# Interface edits in a minibinder against RsgA

The starting design was a 63-residue minibinder whose first two helices were joined by a loop. It had no well-defined position on its target, the small ribosomal subunit biogenesis GTPase RsgA from Fusobacteriaceae. All structures and binding effects described here were predicted by computation, and none was measured experimentally.

Target sequence: MNNYRVISVGKNIYKISNGTEEINAVITGKMAYEKVFPVVGDYVVVSEEKQIIDILPRKTKLSRKAAGKDMREQVIVSNIDYIFIVTSLNKDFNIKRLERYLTLVYDSGAAPAFILTKADLEDNISEKVSELESIAFGVPIHVVSSYEEKGIDEVKSYLKDNITIALIGSSGVGKSTLINKLIGEDIIKTLSIRESDAKGRHTTTSREIFKVGNGFIIDTPGMRELQIWNGDTDTAFKDVEELALQCRFSDCTHTSEPGCAVIKAVESGEISQERLDNYFKLKKEIVNTQNKLLHGHKFMEKEKVKNMMGSLSARKKLSNK

Starting binder sequence: MITFLEFLRELMRKGLIRKRQPGLTPRQQRKVFDFLREMYKEGREPDEREVREFLAWLRKERR

Predicted complex (target, then binder):
Amino acid sequence: MNNYRVISVGKNIYKISNGTEEINAVITGKMAYEKVFPVVGDYVVVSEEKQIIDILPRKTKLSRKAAGKDMREQVIVSNIDYIFIVTSLNKDFNIKRLERYLTLVYDSGAAPAFILTKADLEDNISEKVSELESIAFGVPIHVVSSYEEKGIDEVKSYLKDNITIALIGSSGVGKSTLINKLIGEDIIKTLSIRESDAKGRHTTTSREIFKVGNGFIIDTPGMRELQIWNGDTDTAFKDVEELALQCRFSDCTHTSEPGCAVIKAVESGEISQERLDNYFKLKKEIVNTQNKLLHGHKFMEKEKVKNMMGSLSARKKLSNK
Amino acid sequence: MITFLEFLRELMRKGLIRKRQPGLTPRQQRKVFDFLREMYKEGREPDEREVREFLAWLRKERR
Repeated sequence: MNNYRVISVGKNIYKISNGTEEINAVITGKMAYEKVFPVVGDYVVVSEEKQIIDILPRKTKLSRKAAGKDMREQVIVSNIDYIFIVTSLNKDFNIKRLERYLTLVYDSGAAPAFILTKADLEDNISEKVSELESIAFGVPIHVVSSYEEKGIDEVKSYLKDNITIALIGSSGVGKSTLINKLIGEDIIKTLSIRESDAKGRHTTTSREIFKVGNGFIIDTPGMRELQIWNGDTDTAFKDVEELALQCRFSDCTHTSEPGCAVIKAVESGEISQERLDNYFKLKKEIVNTQNKLLHGHKFMEKEKVKNMMGSLSARKKLSNK
Repeated sequence: MITFLEFLRELMRKGLIRKRQPGLTPRQQRKVFDFLREMYKEGREPDEREVREFLAWLRKERR
């Protein structure tokens, strides 16, 4: 059966692909009422009217427990086979953070692998590899030097048999450079065949899944949110997030809503107003990070409408917000 | 309830699995992972015989 795969998610609209065509689709009123929402990576059943009518079972999924309700689990992305945890071998190497990333990957059902970057800047590589081996049963470790040819080829070797990969890691570890190298070569060739669109990508565009060789790479804003919450939050506001799950309304802003468990906790002194304010500050920082990745997308959506009446260009393949 | 990572660490501490399986490809390491994840979902540890039989199966596949 030819199934469509969700390659980007916008507000109430989904870009889906079966490998030969890409279409925009909406879900049924039934799915919306039941709060059954596709995510990037999902395989979906499409009606003759090009409407999404069902989501096929997810082989793997990355999720968070969100503030809000009813859906105890918010699925962010699905059907990733391997997740590469990228870290630098210099001062960004942090076992506690890597353990949190590893836990996230294991919980998804995907298989983890480590990519250790900036190896030419570090003298004790074997000691750090040994530390990783102490926390990570059966996890391949790929070491990348400043020349990068060895590490790139090893990652490319995973991209066969329709295998889907994704990369996670802190800012500044070389993750974006790796993604661009993996995507740019094959994306240019694929787009050139289709639209004479030869330009590669240096940002997340309207497409969040990229075909690379005989495999796929997922790069989505939702994964960045998961990295921040799971890897970078030694000062995590888990107490606030747990309270937020108890709010009466799923879209509660924790400001004045009736039945807000967070407001109630502030009023009772269980958490301070200062702590809640810092939580909002962190949430704003996460949103700003995600918006920077999507900033070109909003601009390109306006240009996309104009340019679709004429011709396609390299900049028309922007990801959805 | 323990996490899957804690489960794996306990198996390593008990000597039932090793940190690294020599000569395994990434695909074979994934099969070992899937085997252990099924045990975790069932809420039980593999015994020594089960591990030995699974590893023997993996060696046959490589041949």

Each mutant was compared with the parent sequence, meaning the best design at that point. Edits were carried forward only where stated.

## The binder's second helix

The first mutant combined R27P and V32Y in helix 2, where neither original residue had assignable contacts. Predicted affinity was essentially unchanged. The binder's placement remained uncertain, leaving no structural explanation.

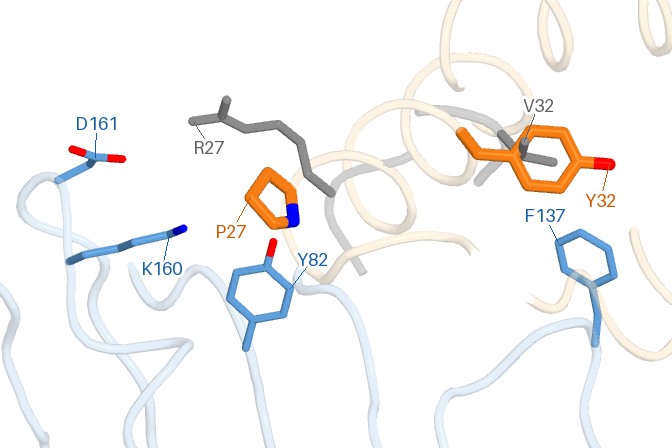
R27P and V32Y with target Y82, F137, K160 and D161, with old side chains in gray, new ones in orange and target residues in blue. Each close-up shows one of several predicted models, with close polar atoms joined by dashes; the text counts only contacts that most of the models share.

Q21E in the loop was next combined with R30H and F33Q in helix 2, again at positions without known partners. There was little change in predicted affinity, and still no reliable pose.

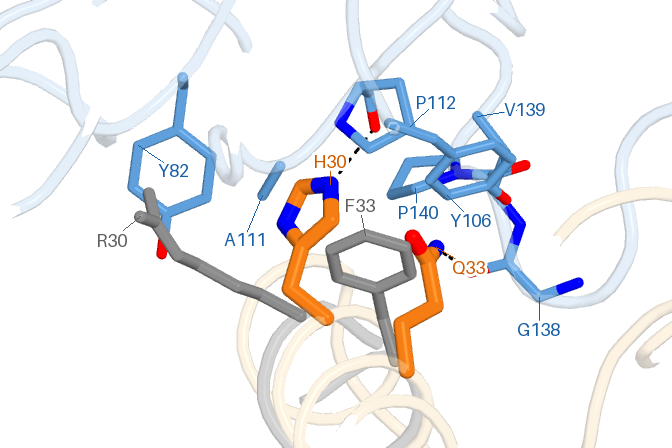
R30H and F33Q in superimposed binders, with target Y82, Y106, A111 and P140.

F33Q was then paired with R37Y, one helical turn away; neither old side chain had defined contacts. Predicted affinity rose, and both edits entered the parent sequence. In the pose that emerged, binder Q33 lay against target Y106 and A111 and hydrogen-bonded to the backbone of target A110, while binder Y37 made no consistent contact. A glutamine amide can form a bond that phenylalanine cannot, which may have helped seat the helix. F33Q had brought no gain alongside Q21E and R30H, however, so the accompanying residues evidently mattered.

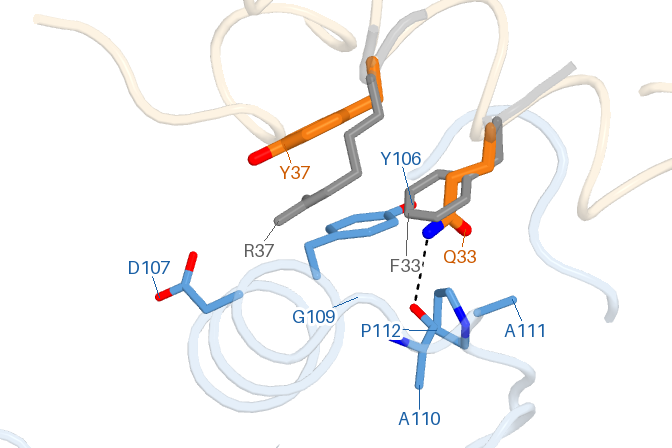
F33Q and R37Y with target Y106, D107, A110 and A111.

## The target surface around Y106 and F137

F4I and I17L altered a helix 1 residue that rested on target Y106 and a loop residue that rested on target F137, respectively. Predicted affinity fell sharply, and the binder could no longer be placed reliably. Both edits preserved hydrophobicity, suggesting that side-chain shape mattered at one or both sites.

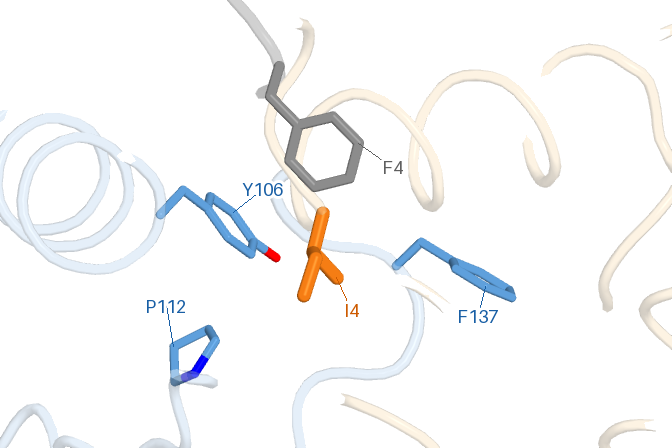
F4I overlaid on the parent pose, with target Y106, P112 and F137.

Another mutant carried L5E, K19D and V32F. Binder L5, in helix 1, had packed against target E99, L102 and Y106; loop residue K19 had grazed the target between E133 and G138; and binder V32 had contacted target F137. A large fall in predicted affinity followed, with no dependable pose. The new carboxylates may have been repelled by target E99 and E133, or the phenylalanine may have been too bulky, but these effects were not separated.

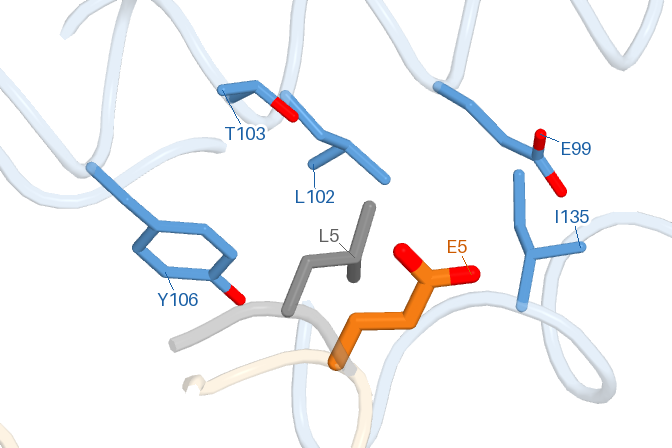
L5E overlaid on the parent pose, with target E99, L102 and Y106.

R9N and R30L replaced two arginines. Binder R9, in helix 1, had formed a salt bridge with target E99 and touched target I135. Binder R30 had hydrogen-bonded to the target backbone at D81 and G109 while lying against target Y82 and A111. Predicted affinity fell steeply, and the placement became uncertain. Asparagine lacks arginine's reach and charge, and leucine has no polar group, so lost polar contacts were a plausible cause.

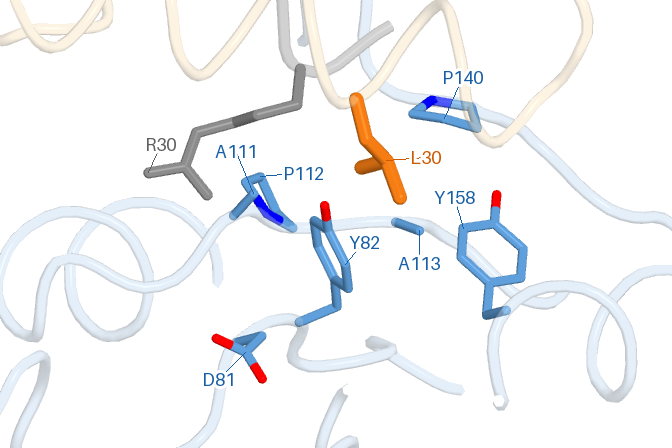
R30L with target D81, Y82, A111 and P140.

## The binder's loop and the adjoining helical face

R18K changed a loop residue that only brushed target F137, and the accompanying Q33R replaced the glutamine seated at target Y106, A110 and A111. This mutant's predicted affinity fell far below that of the parent sequence. No new contacts could be assigned, although the longer, charged arginine may have fitted poorly in the glutamine's site.

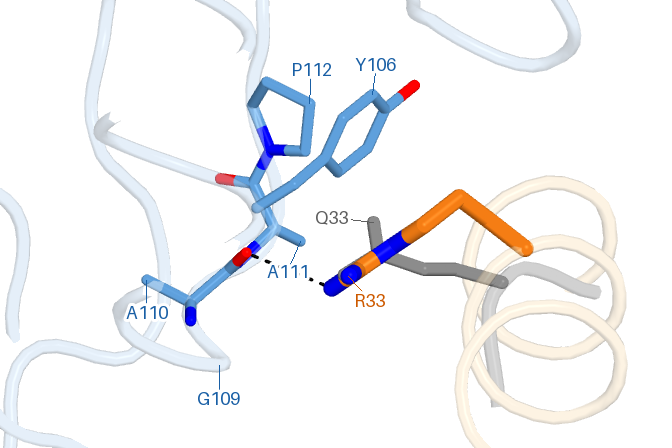
Q33R with target Y106, A110 and A111.

R18K appeared again with K19R and R20Q. Binder R18 and K19 had made only light contacts, whereas R20 had formed a salt bridge with target E133. Predicted affinity held roughly steady, and the parent sequence was retained. Binder K18 still brushed target F137, and Q20 made only glancing contacts. Binder R19 lay against target E133 and S134, with a main-chain hydrogen bond to target G138, perhaps offsetting the lost salt bridge. The tolerance of R18K here pointed to Q33R as the likelier cause of the preceding fall.

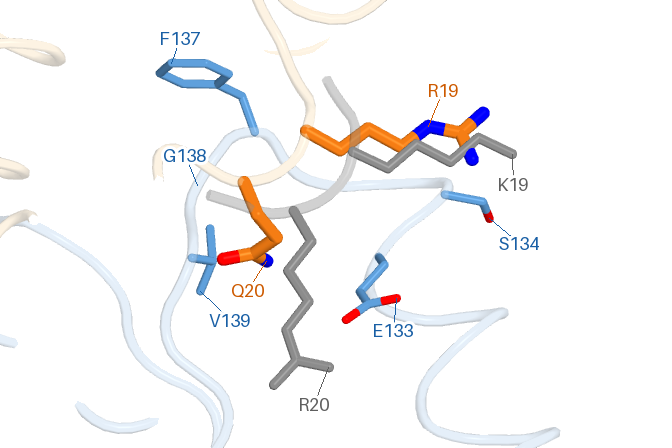
K19R and R20Q with target E133, S134, F137 and G138.

Q29M and R30Q changed neighbors in helix 2. Binder Q29 had touched target P140 and bonded to the target backbone at G138, as R30 had at D81 and G109. Predicted affinity fell, and the pose was unresolved. Methionine's side chain cannot donate a hydrogen bond and glutamine is shorter than arginine, so either edit could have loosened the hold on the target backbone.

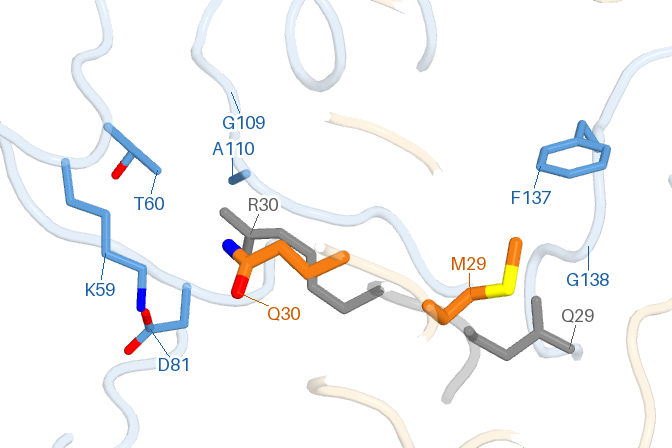
Q29M and R30Q with target D81, G109, F137 and G138.

R18K was also combined with R30F, altering the light contact with target F137 and the arginine lodged among target D81, Y82, G109 and A111. The fall in predicted affinity was large, and no clear binding position remained. Because R18K had been tolerated elsewhere, the loss of arginine's polar end at position 30 was the more probable cause.

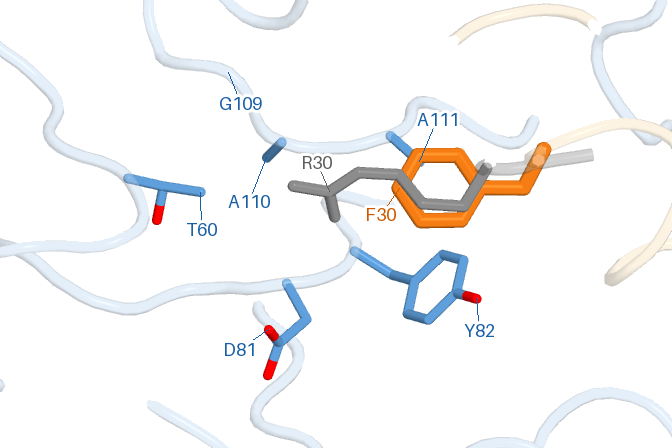
R30F with target D81, Y82, G109 and A111.

## The binder's N-terminus and first helix

T3H, P26I and D47T were introduced together. Binder loop residues T3 and D47 had no persistent target contacts, while P26 in helix 2 had touched target Y82 and Y158 and hydrogen-bonded through its backbone to that Y82. Predicted affinity rose markedly, and all three edits were kept. Binder H3 reached target T103, D107 and S250, hydrogen-bonding to the aspartate; I26 lay against both target tyrosines; and T47 stayed unengaged. Binder F4 and Y37 also gained hydrogen bonds with target D107, although binder L5 and R9 lost packing with target E99, and binder Q21 with target F137. The bonds around target D107 offered a likely explanation, but no edit was tested alone.

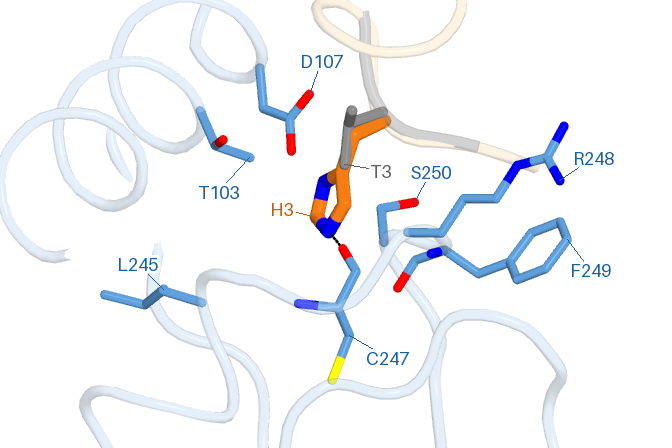
T3H in superimposed binders, with target T103, D107 and S250.

M12A shortened a helix 1 residue that lay on target F137, and D34N neutralized a helix 2 residue that skimmed target G109. Predicted affinity rose, making this mutant the parent sequence. Both positions kept their contacts. Binder L5 and R9 now also met target F137, and binder K19 bonded to the backbone of target S134. Binder R9 and R30 lost hydrogen bonds to the target backbone at I135 and D81, and binder R27 lost a salt bridge with target D161. Alanine may have let helix 1 settle around target F137, though removing the charge at position 34 could also have contributed.

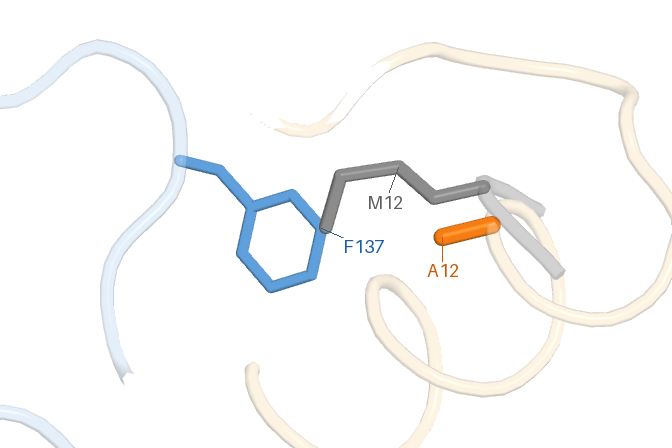
M12A with target F137.

## The target surface from Y82 to F137

Q29R, Q33R and Y37R placed arginines along helix 2. Binder Q29 had lightly touched target G138 through P140, while Q33 and Y37 had bonded to the target backbone at A110 and D107, respectively. Predicted affinity fell greatly, leaving no reliable pose. Clustered long, positive side chains probably suited these close contacts poorly, consistent with the earlier mutant containing Q33R.

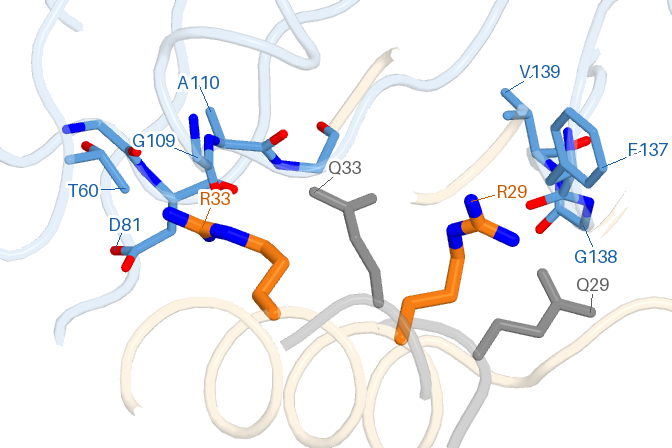
Q29R and Q33R overlaid on the parent pose, with target A110, A111 and G138.

A12W and R30Y put aromatic rings where alanine had met target F137 and arginine had formed a salt bridge with target D81. The result was a fall in predicted affinity. Binder W12 still contacted target F137, and Y30 lay against target D81, Y82 and A111, bonding to the aspartate's backbone. The missing salt bridge or the bulk of tryptophan may have been responsible.

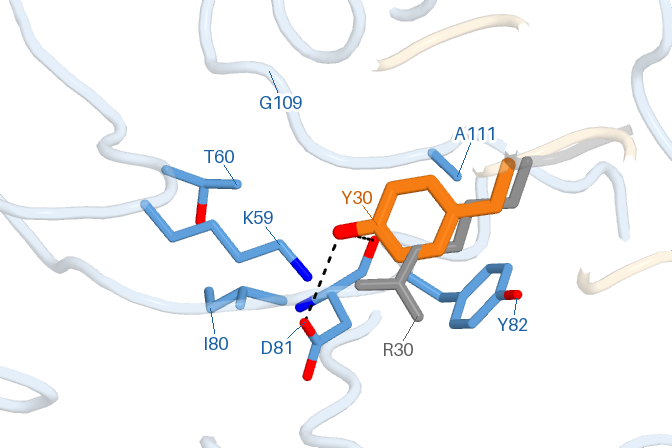
R30Y with target D81, Y82 and A111.

R9H replaced the arginine that paired with target E99 and lay on target F137, while R27I replaced one that scarcely reached target Y82. Predicted affinity fell. Binder H9 contacted target I135 and F137 without the salt bridge, and I27 only grazed target Y82 and K160. Loss of the charge pair was a reasonable, though unisolated, explanation.

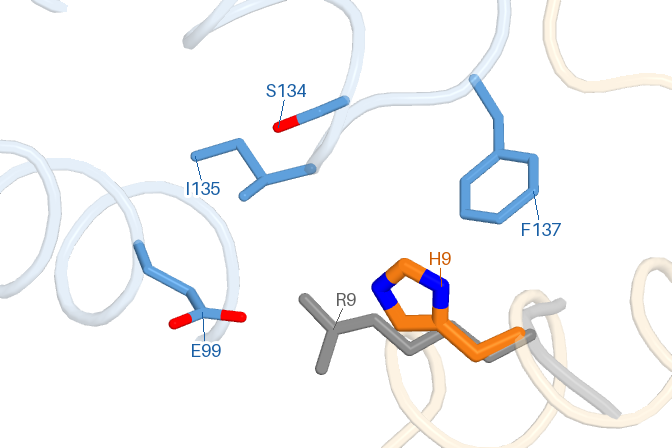
R9H with target E99, I135 and F137.

I26L, R30Y and N34Y altered successive turns of helix 2. Binder I26 had rested on target Y82, P140 and Y158, R30 had paired with target D81, and N34 had skimmed target G109. Predicted affinity fell sharply, and the new contacts could not be defined. The fall exceeded that of the other R30Y mutant, suggesting an added cost from altered branching at position 26 or bulk at 34.

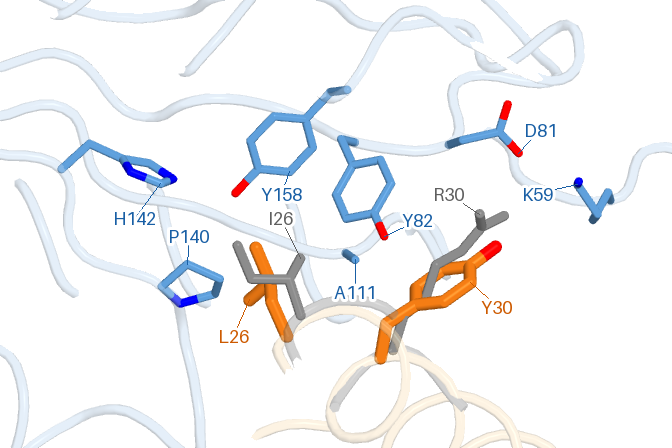
I26L and R30Y overlaid on the parent pose, with target D81, Y82, P140 and Y158.

## The whole interface

The best design carried T3H, M12A, P26I, F33Q, D34N, R37Y and D47T. Its predicted affinity was far above that of the starting design, and its interface was modelled with confidence.

Final binder sequence: MIHFLEFLRELARKGLIRKRQPGLTIRQQRKVQNFLYEMYKEGREPTEREVREFLAWLRKERR

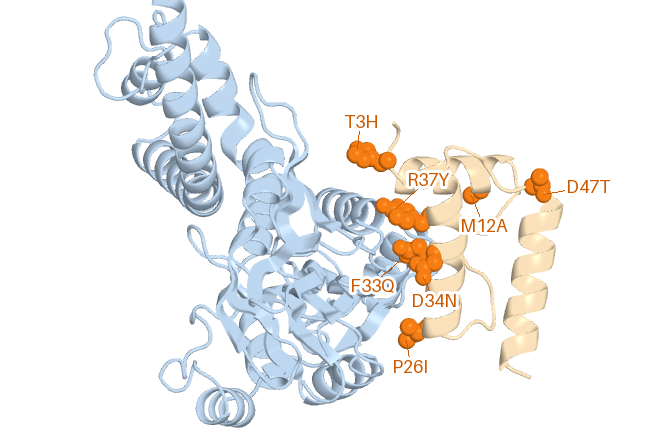
The final complex, with the target in pale blue, the binder in pale orange and side chains that differ from the start as orange spheres.

The predictions favored a hydrophobic face over target Y106 and F137, supplied by binder F4, L5, L8, I17 and a small residue at 12, with binder I26 covering target Y82, P140 and Y158. Around it they favored hydrogen-bonding side chains: binder H3 and Y37 at target D107, and Q33 at the backbone of target A110. Binder arginines 9 and 30 paired with target E99 and D81, while loop positions 18 to 20 tolerated some change.

The changes to avoid, all inferred from combined edits, were replacing R9 or R30, placing arginine at 33, introducing acidic residues at 5 and 19, and reshaping or enlarging the hydrophobic side chains that already fitted the target's aromatic rings.